Antibody Fv edits against an ArnR1-like winged helix-turn-helix protein

The target is an ArnR1-like winged helix-turn-helix domain-containing protein from Nitrososphaerota, possibly a single domain of it.

Target sequence: MSKHQYRSEMGIISDILRVVLDCDRHGTIISSISRSANLSHYTAIEKCQKLIDFGLMKSTNDGRTRTFTITEKGIHFFQELQKFLETVQEIKIRY

Starting Fv, numbered sequentially along each chain: VH: DVQLKQSGSSLVQPSQSLSVTCTVSGFSVSESQSHWVRQSPGKGLEWLGVIYRDGDTDYNAAFISRLSITKDNSKSQVFFKMNSLQARDTAIYYCARSKRGSKHGLLLYYWGQGTSVTVSS VL: DIQVTQTPSSLSASLGGKVTITCKTSQDIDAFLAWYQHKPGKGPRLLIHYALLPAPGIPSRFSGSGSGRDYSFSISNLEPEDIATYYCLQFYDRNTFGGGTKLEIK

Predicted structure:
Amino acid sequence: MSKHQYRSEMGIISDILRVVLDCDRHGTIISSISRSANLSHYTAIEKCQKLIDFGLMKSTNDGRTRTFTITEKGIHFFQELQKFLETVQEIKIRY
Amino acid sequence: DVQLKQSGSSLVQPSQSLSVTCTVSGFSVSESQSHWVRQSPGKGLEWLGVIYRDGDTDYNAAFISRLSITKDNSKSQVFFKMNSLQARDTAIYYCARSKRGSKHGLLLYYWGQGTSVTVSS
Amino acid sequence: DIQVTQTPSSLSASLGGKVTITCKTSQDIDAFLAWYQHKPGKGPRLLIHYALLPAPGIPSRFSGSGSGRDYSFSISNLEPEDIATYYCLQFYDRNTFGGGTKLEIK
């Protein structure tokens, strides 16, 4: 049974990008993303494909294994996303 | 909390061997890569090599003939050995670790305190 | 092997000023570049990883930029504790440090 956790779309994207960012240039596999970002297998595939379609992530296949890496554009997006999420948190603290 | 504690400073005779032990806490030695780096007055920081999670090693070509990195997962220790030291090998030797996760972690996140090694002339 | 050329080898700057250090690589490294601060008697300190992302706890006056083969690192609002030697590290394929930049505050 997949672990159920309520998150915004941006929160899910942030978790995925952080998991992939913490890997070297060889990246990681979908099952590792699913576990570390607390997503069902289907959701992990869906979100990763969306990130690839926007150029924030890429995947490669070495003939046996599909791996995912963050792109330069993805690193820039992740930085801006972290700034945004921090701002949202600060607003909640002040209220 | 990840900590890397290195064995103390050494005075080594020319042509002798250096051994340094790095004791790791936080997450297991088996869960990331362990690297060795030295800082010498003339050359700054030099990467020496890495031992991967699976025990494979990769060494800087300039040192490959006299360098050995091993580990003991049960003792949470990484061992550095370098043979045939000369005066130019006088340096501070550091262990460093990648983050938990990837098979080939090359980014150095955590650092030991350094081991000062002096090779007497 | 990937070669890394770091310039300049030394800098002298005033308190409150800004300095910029560059690293060029012999091939594209897709932003797999880090910047370290190194002071005598201490282990190196990671400042910037993935060319532009600050490490945890690093003040915003430290910044990185660049892409492909050309990367820059800047320190604004220089403080006395910034006296150190700075290194870039490519971590795309094996590890290569740049030659270092000694920063002095006059």

All structures and binding outcomes here are computed predictions, and none has been measured.

The first mutant changes light Phe32 to Ile and light Tyr50 to Ile in the starting Fv, the initial template, whose placement on the target is too uncertain to assign contacts. The pair is predicted to destabilize the complex. The mutant's placement is also uncertain, so contacts offer no explanation.

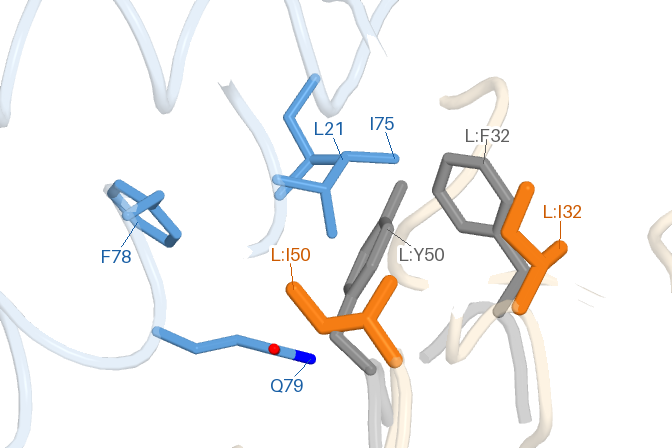
Light Phe32 to Ile and Tyr50 to Ile near target Leu21, Ile75, Phe78 and Gln79, with the old binder laid onto the new pose, old side chains gray, new ones orange and target residues blue. Only one of the repeated predictions is pictured each time, with dashes for its possible hydrogen bonds; a bond that most other predictions lack is treated as absent in the text.

The next mutant changes heavy Leu106 to Gly in CDR-H3, again with no reliable contacts known for the old residue. This is predicted to stabilize the complex greatly, and the mutant becomes the template. Gly106 makes no consistent contact with the target, so the benefit is probably indirect: losing the side chain may relieve crowding or let the loop bend into a better shape.

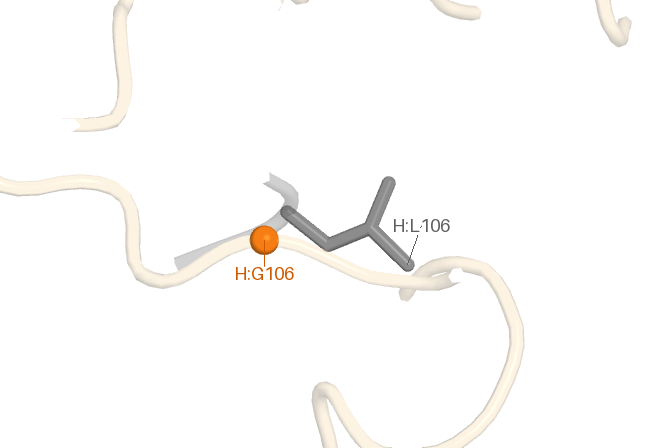
Heavy Leu106 to Gly, with no target residue near enough to draw.

Light Phe32 to Tyr is then paired with light Leu52 to Ile. Phe32 rests against target Arg25, while Leu52 lies on target Ile75, His76 and Gln79 and hydrogen bonds to Gln79 through its backbone. Together the edits are predicted to stabilize the complex, and both are kept. Ile52 preserves the leucine's contacts, and Tyr32 reaches target Asp24 as well as Arg25. The added hydroxyl may suit this polar loop, although neither edit is tested alone.

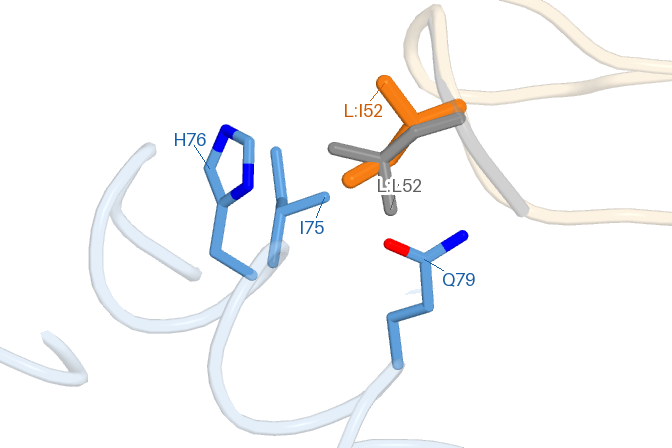
Light Leu52 to Ile beside target Ile75, His76 and Gln79.

Another mutant combines heavy Gln33 to Arg with light Tyr50 to Ser. Gln33 only grazes target Asp24, whereas Tyr50 packs against target Leu21 and Ile75 and hydrogen bonds to the backbone of Leu21 and Cys23. The prediction is a strongly destabilized complex. Arg33 still only grazes Asp24, Ser50 keeps just Ile75, and heavy Arg100 and His104 lose hydrogen bonds to the target. Serine is probably too short to replace tyrosine's ring and hydroxyl, though Arg33 may share the blame.

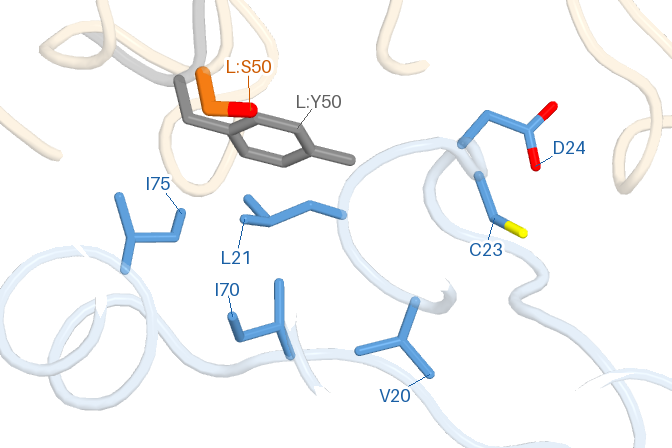
Light Tyr50 to Ser with target Leu21, Cys23 and Ile75 among the surrounding residues.

Heavy Gly105 to Pro comes with the reversion of light Tyr32 to Phe. Gly105 sits at the edge of target Asp24, and Tyr32 contacts Asp24 and Arg25. These edits are predicted to destabilize the complex. Pro105 gains nothing, and Phe32 retains only Arg25. Either the missing hydroxyl or a stiffer CDR-H3 could be responsible.

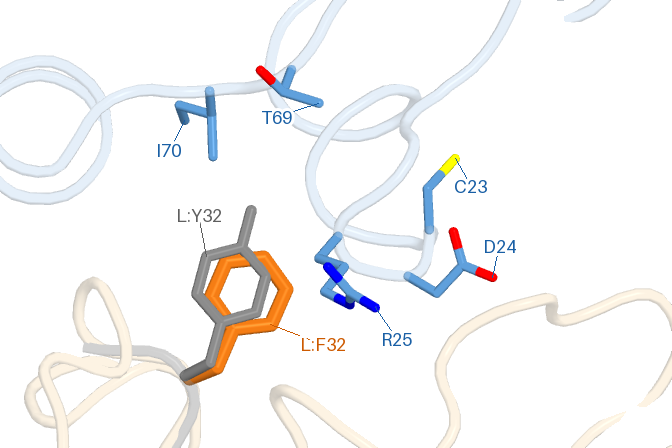
Light Tyr32 to Phe near target Asp24 and Arg25.

A single edit, heavy Gly105 to Tyr, revisits that marginal contact with target Asp24. Marked destabilization of the complex is predicted. Tyr105 merely brushes target Asp24 and His26. Light Asp93 gains a salt bridge to target Arg25, but heavy Arg100 loses its side-chain contacts with target Asp22, Cys23 and Ser36. Considered with the proline mutant, this suggests that the loop relies on glycine's small size or flexibility here.

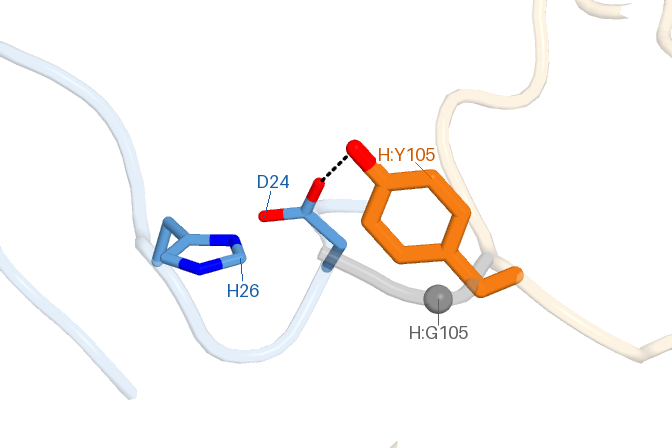
Heavy Gly105 to Tyr beside target Asp24 and His26.

The following mutant carries heavy Arg100 to Tyr and light Tyr50 to Phe. Arg100 lies along target Asp22 and Cys23 and hydrogen bonds to Ser36, while Tyr50 bonds to the target backbone at Leu21 and Cys23. The combination is predicted to destabilize the complex substantially. Tyr100 touches only Asp22. Phe50 still packs against target Leu21 and Ile75 but has no hydroxyl for the backbone bonds, and heavy His104 loses its bond to target Asp24. Packing alone seems insufficient, though the two edits cannot be separated.

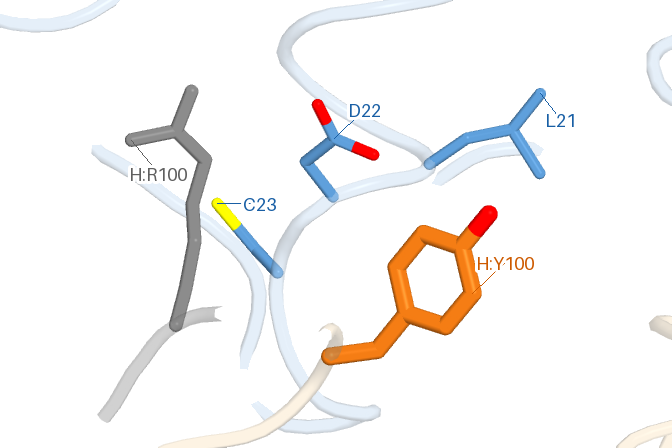
Heavy Arg100 to Tyr near target Leu21, Asp22 and Cys23, with the old binder laid onto the new pose.

Heavy Lys99 to Arg is tested with light Ala31 to Glu. Lys99 forms a salt bridge with target Asp22, and Ala31 sits against target Glu72, hydrogen bonding to it through the backbone. The complex is predicted to be much less stable, and the Fv no longer has a reliable placement. No new contacts can be assigned, but a glutamate beside Glu72 would plausibly be repelled, and the arginine may add its own penalty.

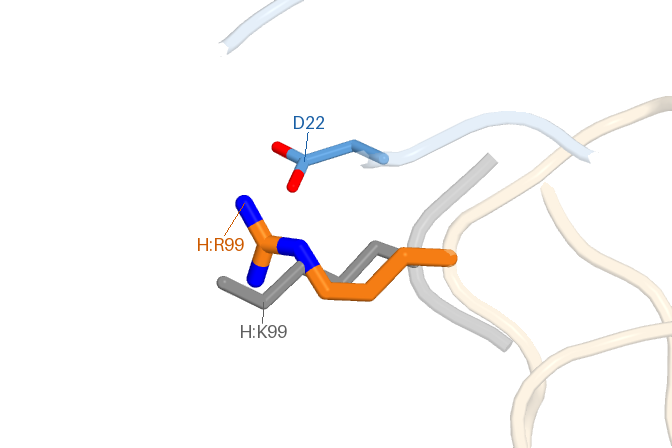
Heavy Lys99 to Arg beside target Asp22, with the mutant laid onto the template's pose.

Heavy Arg100 to Leu and light Tyr50 to Ile alter the residues that bond, respectively, to target Ser36 and to the backbone of target Leu21 and Cys23. This mutant is predicted to destabilize the complex severely. Leu100 touches only Cys23 and Ile50 only target Ile75. Light His49 picks up a hydrogen bond to target Asp22, while light Ala31 stops packing against target Glu72. The likely cost is that both replacements are shorter and lack side-chain hydrogen bond donors.

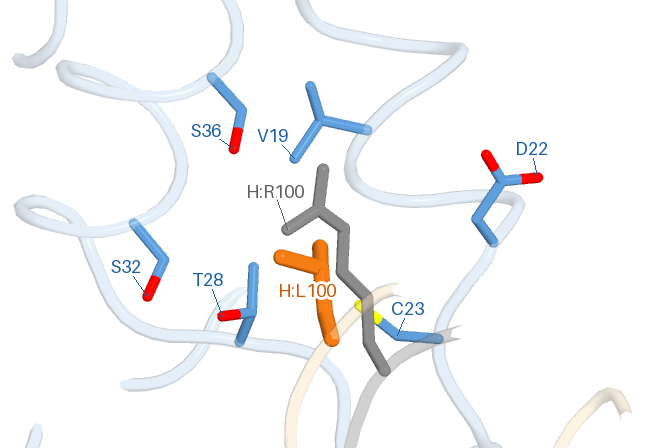
Heavy Arg100 to Leu with target Asp22, Cys23 and Ser36 among the nearby residues.

Next, heavy His104 to Arg accompanies light Asp30 to Glu. His104 packs against target Arg25 and His26 and bonds to Asp24 through its backbone; Asp30 lies near the like charge of target Glu72. The two edits are predicted to stabilize the complex and enter the template. Glu30 forms a salt bridge with target Lys58, and Arg104 packs against Arg25 despite their shared charge. Heavy Leu107 now bonds to Asp24 through its backbone, and light Tyr92 bonds to Arg25, although light Tyr50 loses its bond to target Cys23. Trading repulsion for attraction with the longer glutamate is a plausible cause, but it is not isolated.

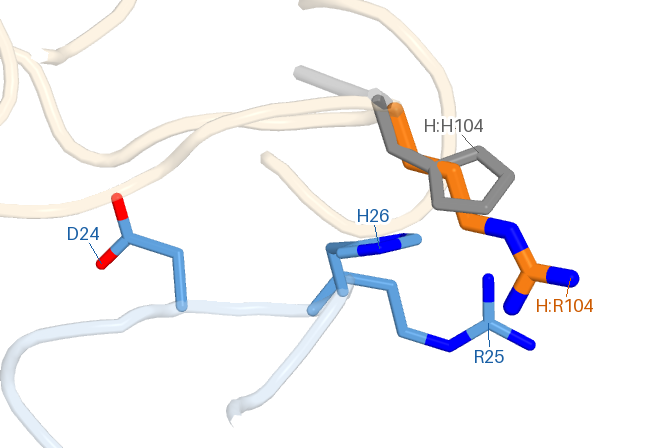
Heavy His104 to Arg beside target Asp24, Arg25 and His26.

Light Leu53 to Ile reshapes a side chain nestled against target Leu21, Ile75, Phe78 and Gln79. The edit is predicted to destabilize the complex sharply. Ile53 loses Leu21, and although light Tyr50 regains its bond to target Cys23, heavy Arg100 loses a backbone bond to target Asp22 and heavy Arg104 leaves Arg25. Isoleucine branches closer to the backbone and probably fits this largely hydrophobic patch less well.

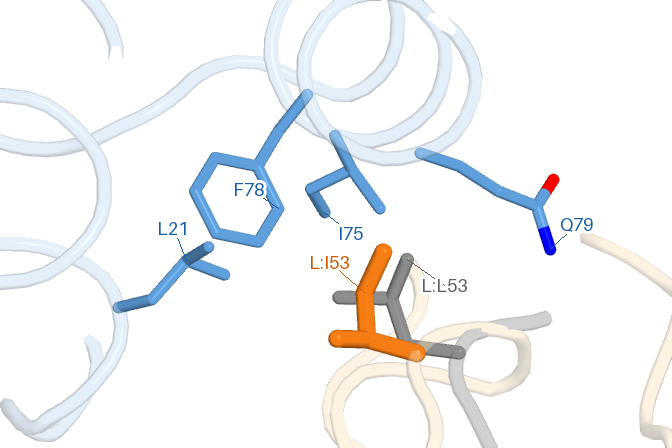
Light Leu53 to Ile against target Leu21, Ile75, Phe78 and Gln79.

At the neighboring position, light Pro54 to Asn replaces a residue that just brushes target Gln79. Destabilization of the complex is predicted. Asn54 has no consistent target contact. So small a contact change explains little, and proline may instead help hold CDR-L2 in shape.

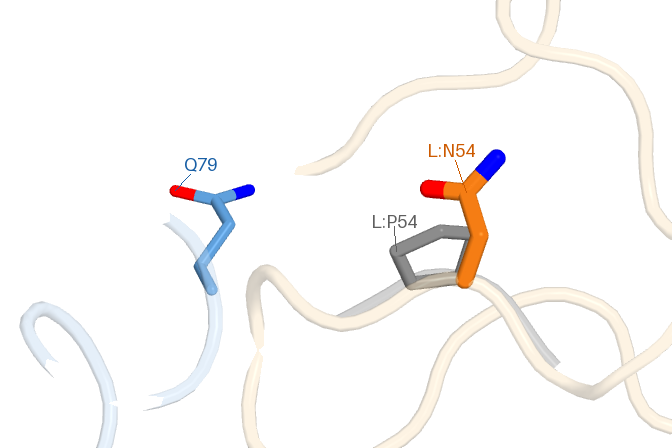
Light Pro54 to Asn near target Gln79.

Heavy Gly106 to Asn is combined with light Tyr32 to Ser. In this template Gly106 skims target Asp24 and Tyr32 packs against target Arg25. The pair is predicted to destabilize the complex greatly. Asn106 hydrogen bonds to Asp24 and heavy Ser102 to the backbone of target His26, but Ser32 hardly reaches Arg25, and heavy Lys103 and Arg104 lose their packing on His26 and Arg25. The new bonds apparently cannot offset the lost ring, the side chain at 106, or both.

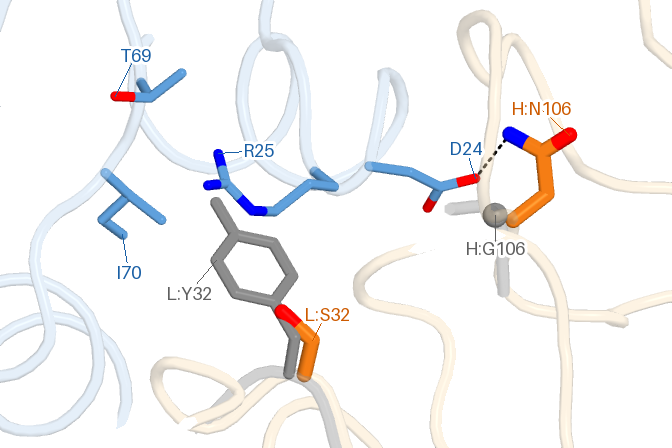
Light Tyr32 to Ser and heavy Gly106 to Asn near target Asp24 and Arg25.

Two adjacent edits follow, heavy Gly101 to Ser and heavy Ser102 to Pro. Gly101 lightly touches target Asp22, Cys23 and Asp24, and Ser102 grazes target His26. A large loss of complex stability is predicted. Ser101 bonds to Asp24, Pro102 packs against His26, and further contacts with both appear elsewhere. However, heavy Arg104 loses its packing on target Arg25, and light Tyr92 its hydrogen bond to it. A less flexible loop may be rearranging at the expense of Arg25.

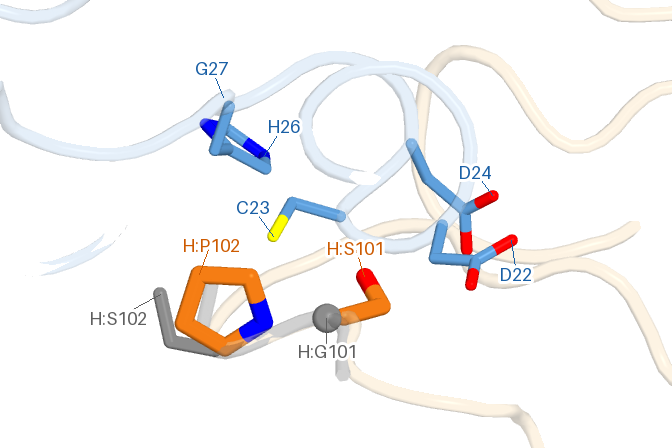
Heavy Gly101 to Ser and Ser102 to Pro along target Asp22, Cys23, Asp24 and His26.

Heavy Lys99 to Arg is now made alone, at the salt bridge with target Asp22. It is predicted to destabilize the complex strongly. Arg99 keeps the salt bridge but not the packing. Heavy Lys103 and light Tyr50 gain hydrogen bonds, while heavy Arg100 and Leu107 lose backbone bonds to target Asp22 and Asp24, and heavy Arg104 stops packing against Arg25. Charge alone appears insufficient, as the bulkier guanidinium probably displaces the loop.

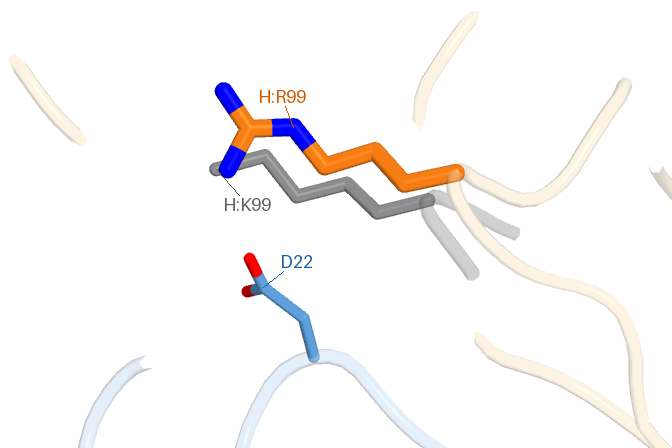
Heavy Lys99 to Arg beside target Asp22.

Heavy Lys99 to Pro is paired with light Phe91 to Trp. Lys99 holds target Asp22, and Phe91 lies at the fringe of target Asp24 and Arg25. The mutant is predicted to destabilize the complex considerably. Pro99 has no consistent contact, and Trp91 packs against Asp24. Hydrogen bonds appear at heavy Ser102 and light Tyr50 but vanish at heavy Leu107 and light Tyr92, and heavy Arg104 no longer packs against Arg25. The missing salt bridge is a likely cause, though the larger ring may contribute.

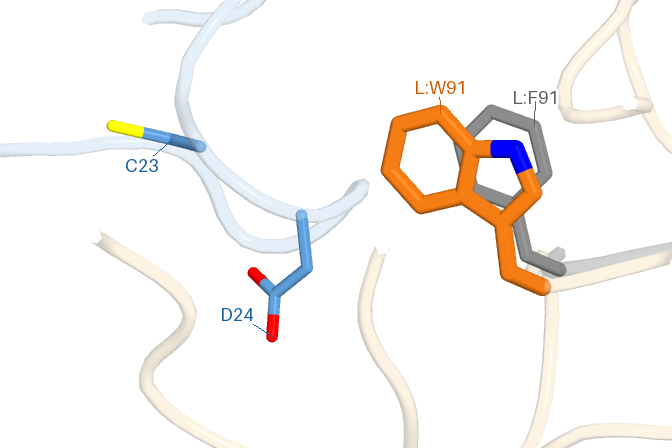
Light Phe91 to Trp near target Cys23 and Asp24.

The best design overall carries heavy His104 to Arg and Leu106 to Gly, with light Asp30 to Glu, Phe32 to Tyr and Leu52 to Ile. It has a confidently modelled interface and is predicted to form a far more stable complex than the starting Fv.

Final sequence: VH: DVQLKQSGSSLVQPSQSLSVTCTVSGFSVSESQSHWVRQSPGKGLEWLGVIYRDGDTDYNAAFISRLSITKDNSKSQVFFKMNSLQARDTAIYYCARSKRGSKRGGLLYYWGQGTSVTVSS VL: DIQVTQTPSSLSASLGGKVTITCKTSQDIEAYLAWYQHKPGKGPRLLIHYAILPAPGIPSRFSGSGSGRDYSFSISNLEPEDIATYYCLQFYDRNTFGGGTKLEIK

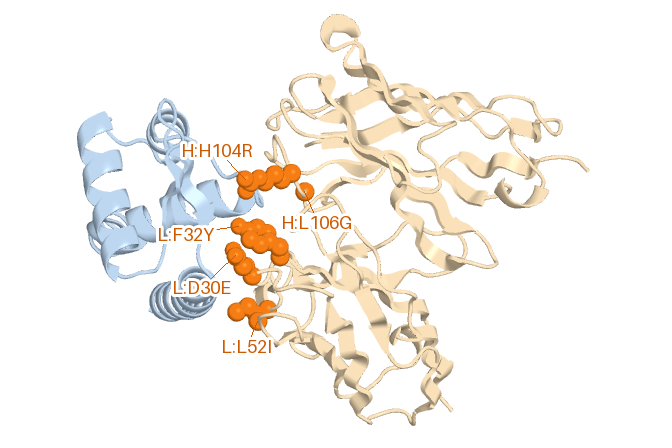
The whole final complex, with the target pale blue, the binder pale orange and side chains that differ from the start as orange spheres.

The predictions favor a binder that grips the target from Asp22 to His26 with CDR-H3. Heavy 99 suits lysine, paired with Asp22, and heavy 100 suits arginine, which reaches target Ser36. Heavy Ser98 and the Leu107 backbone bond to Asp24, and heavy Lys103 rests on His26. Target Arg25 is covered by heavy Arg104 and light Tyr32 and Tyr92. Glycine is favored at heavy 105 and 106, and possibly at 101.

On the target's helical surface at Leu21, Ile75, Phe78 and Gln79, the predictions favor leucine at light 53, an aliphatic residue at light 52 and proline at light 54. Tyrosine at light 50 offers both packing and a bond to the target backbone, although it is never changed alone. Light Ala31 fits beside target Glu72, and light Glu30 reaches target Lys58. The predictions argue against bulk or rigidity at the CDR-H3 glycines, seemingly conservative swaps at heavy Lys99 and light Leu53, and probably added negative charge beside Glu72. They also disfavor mutants that gain new hydrogen bonds while giving up the packing on Arg25.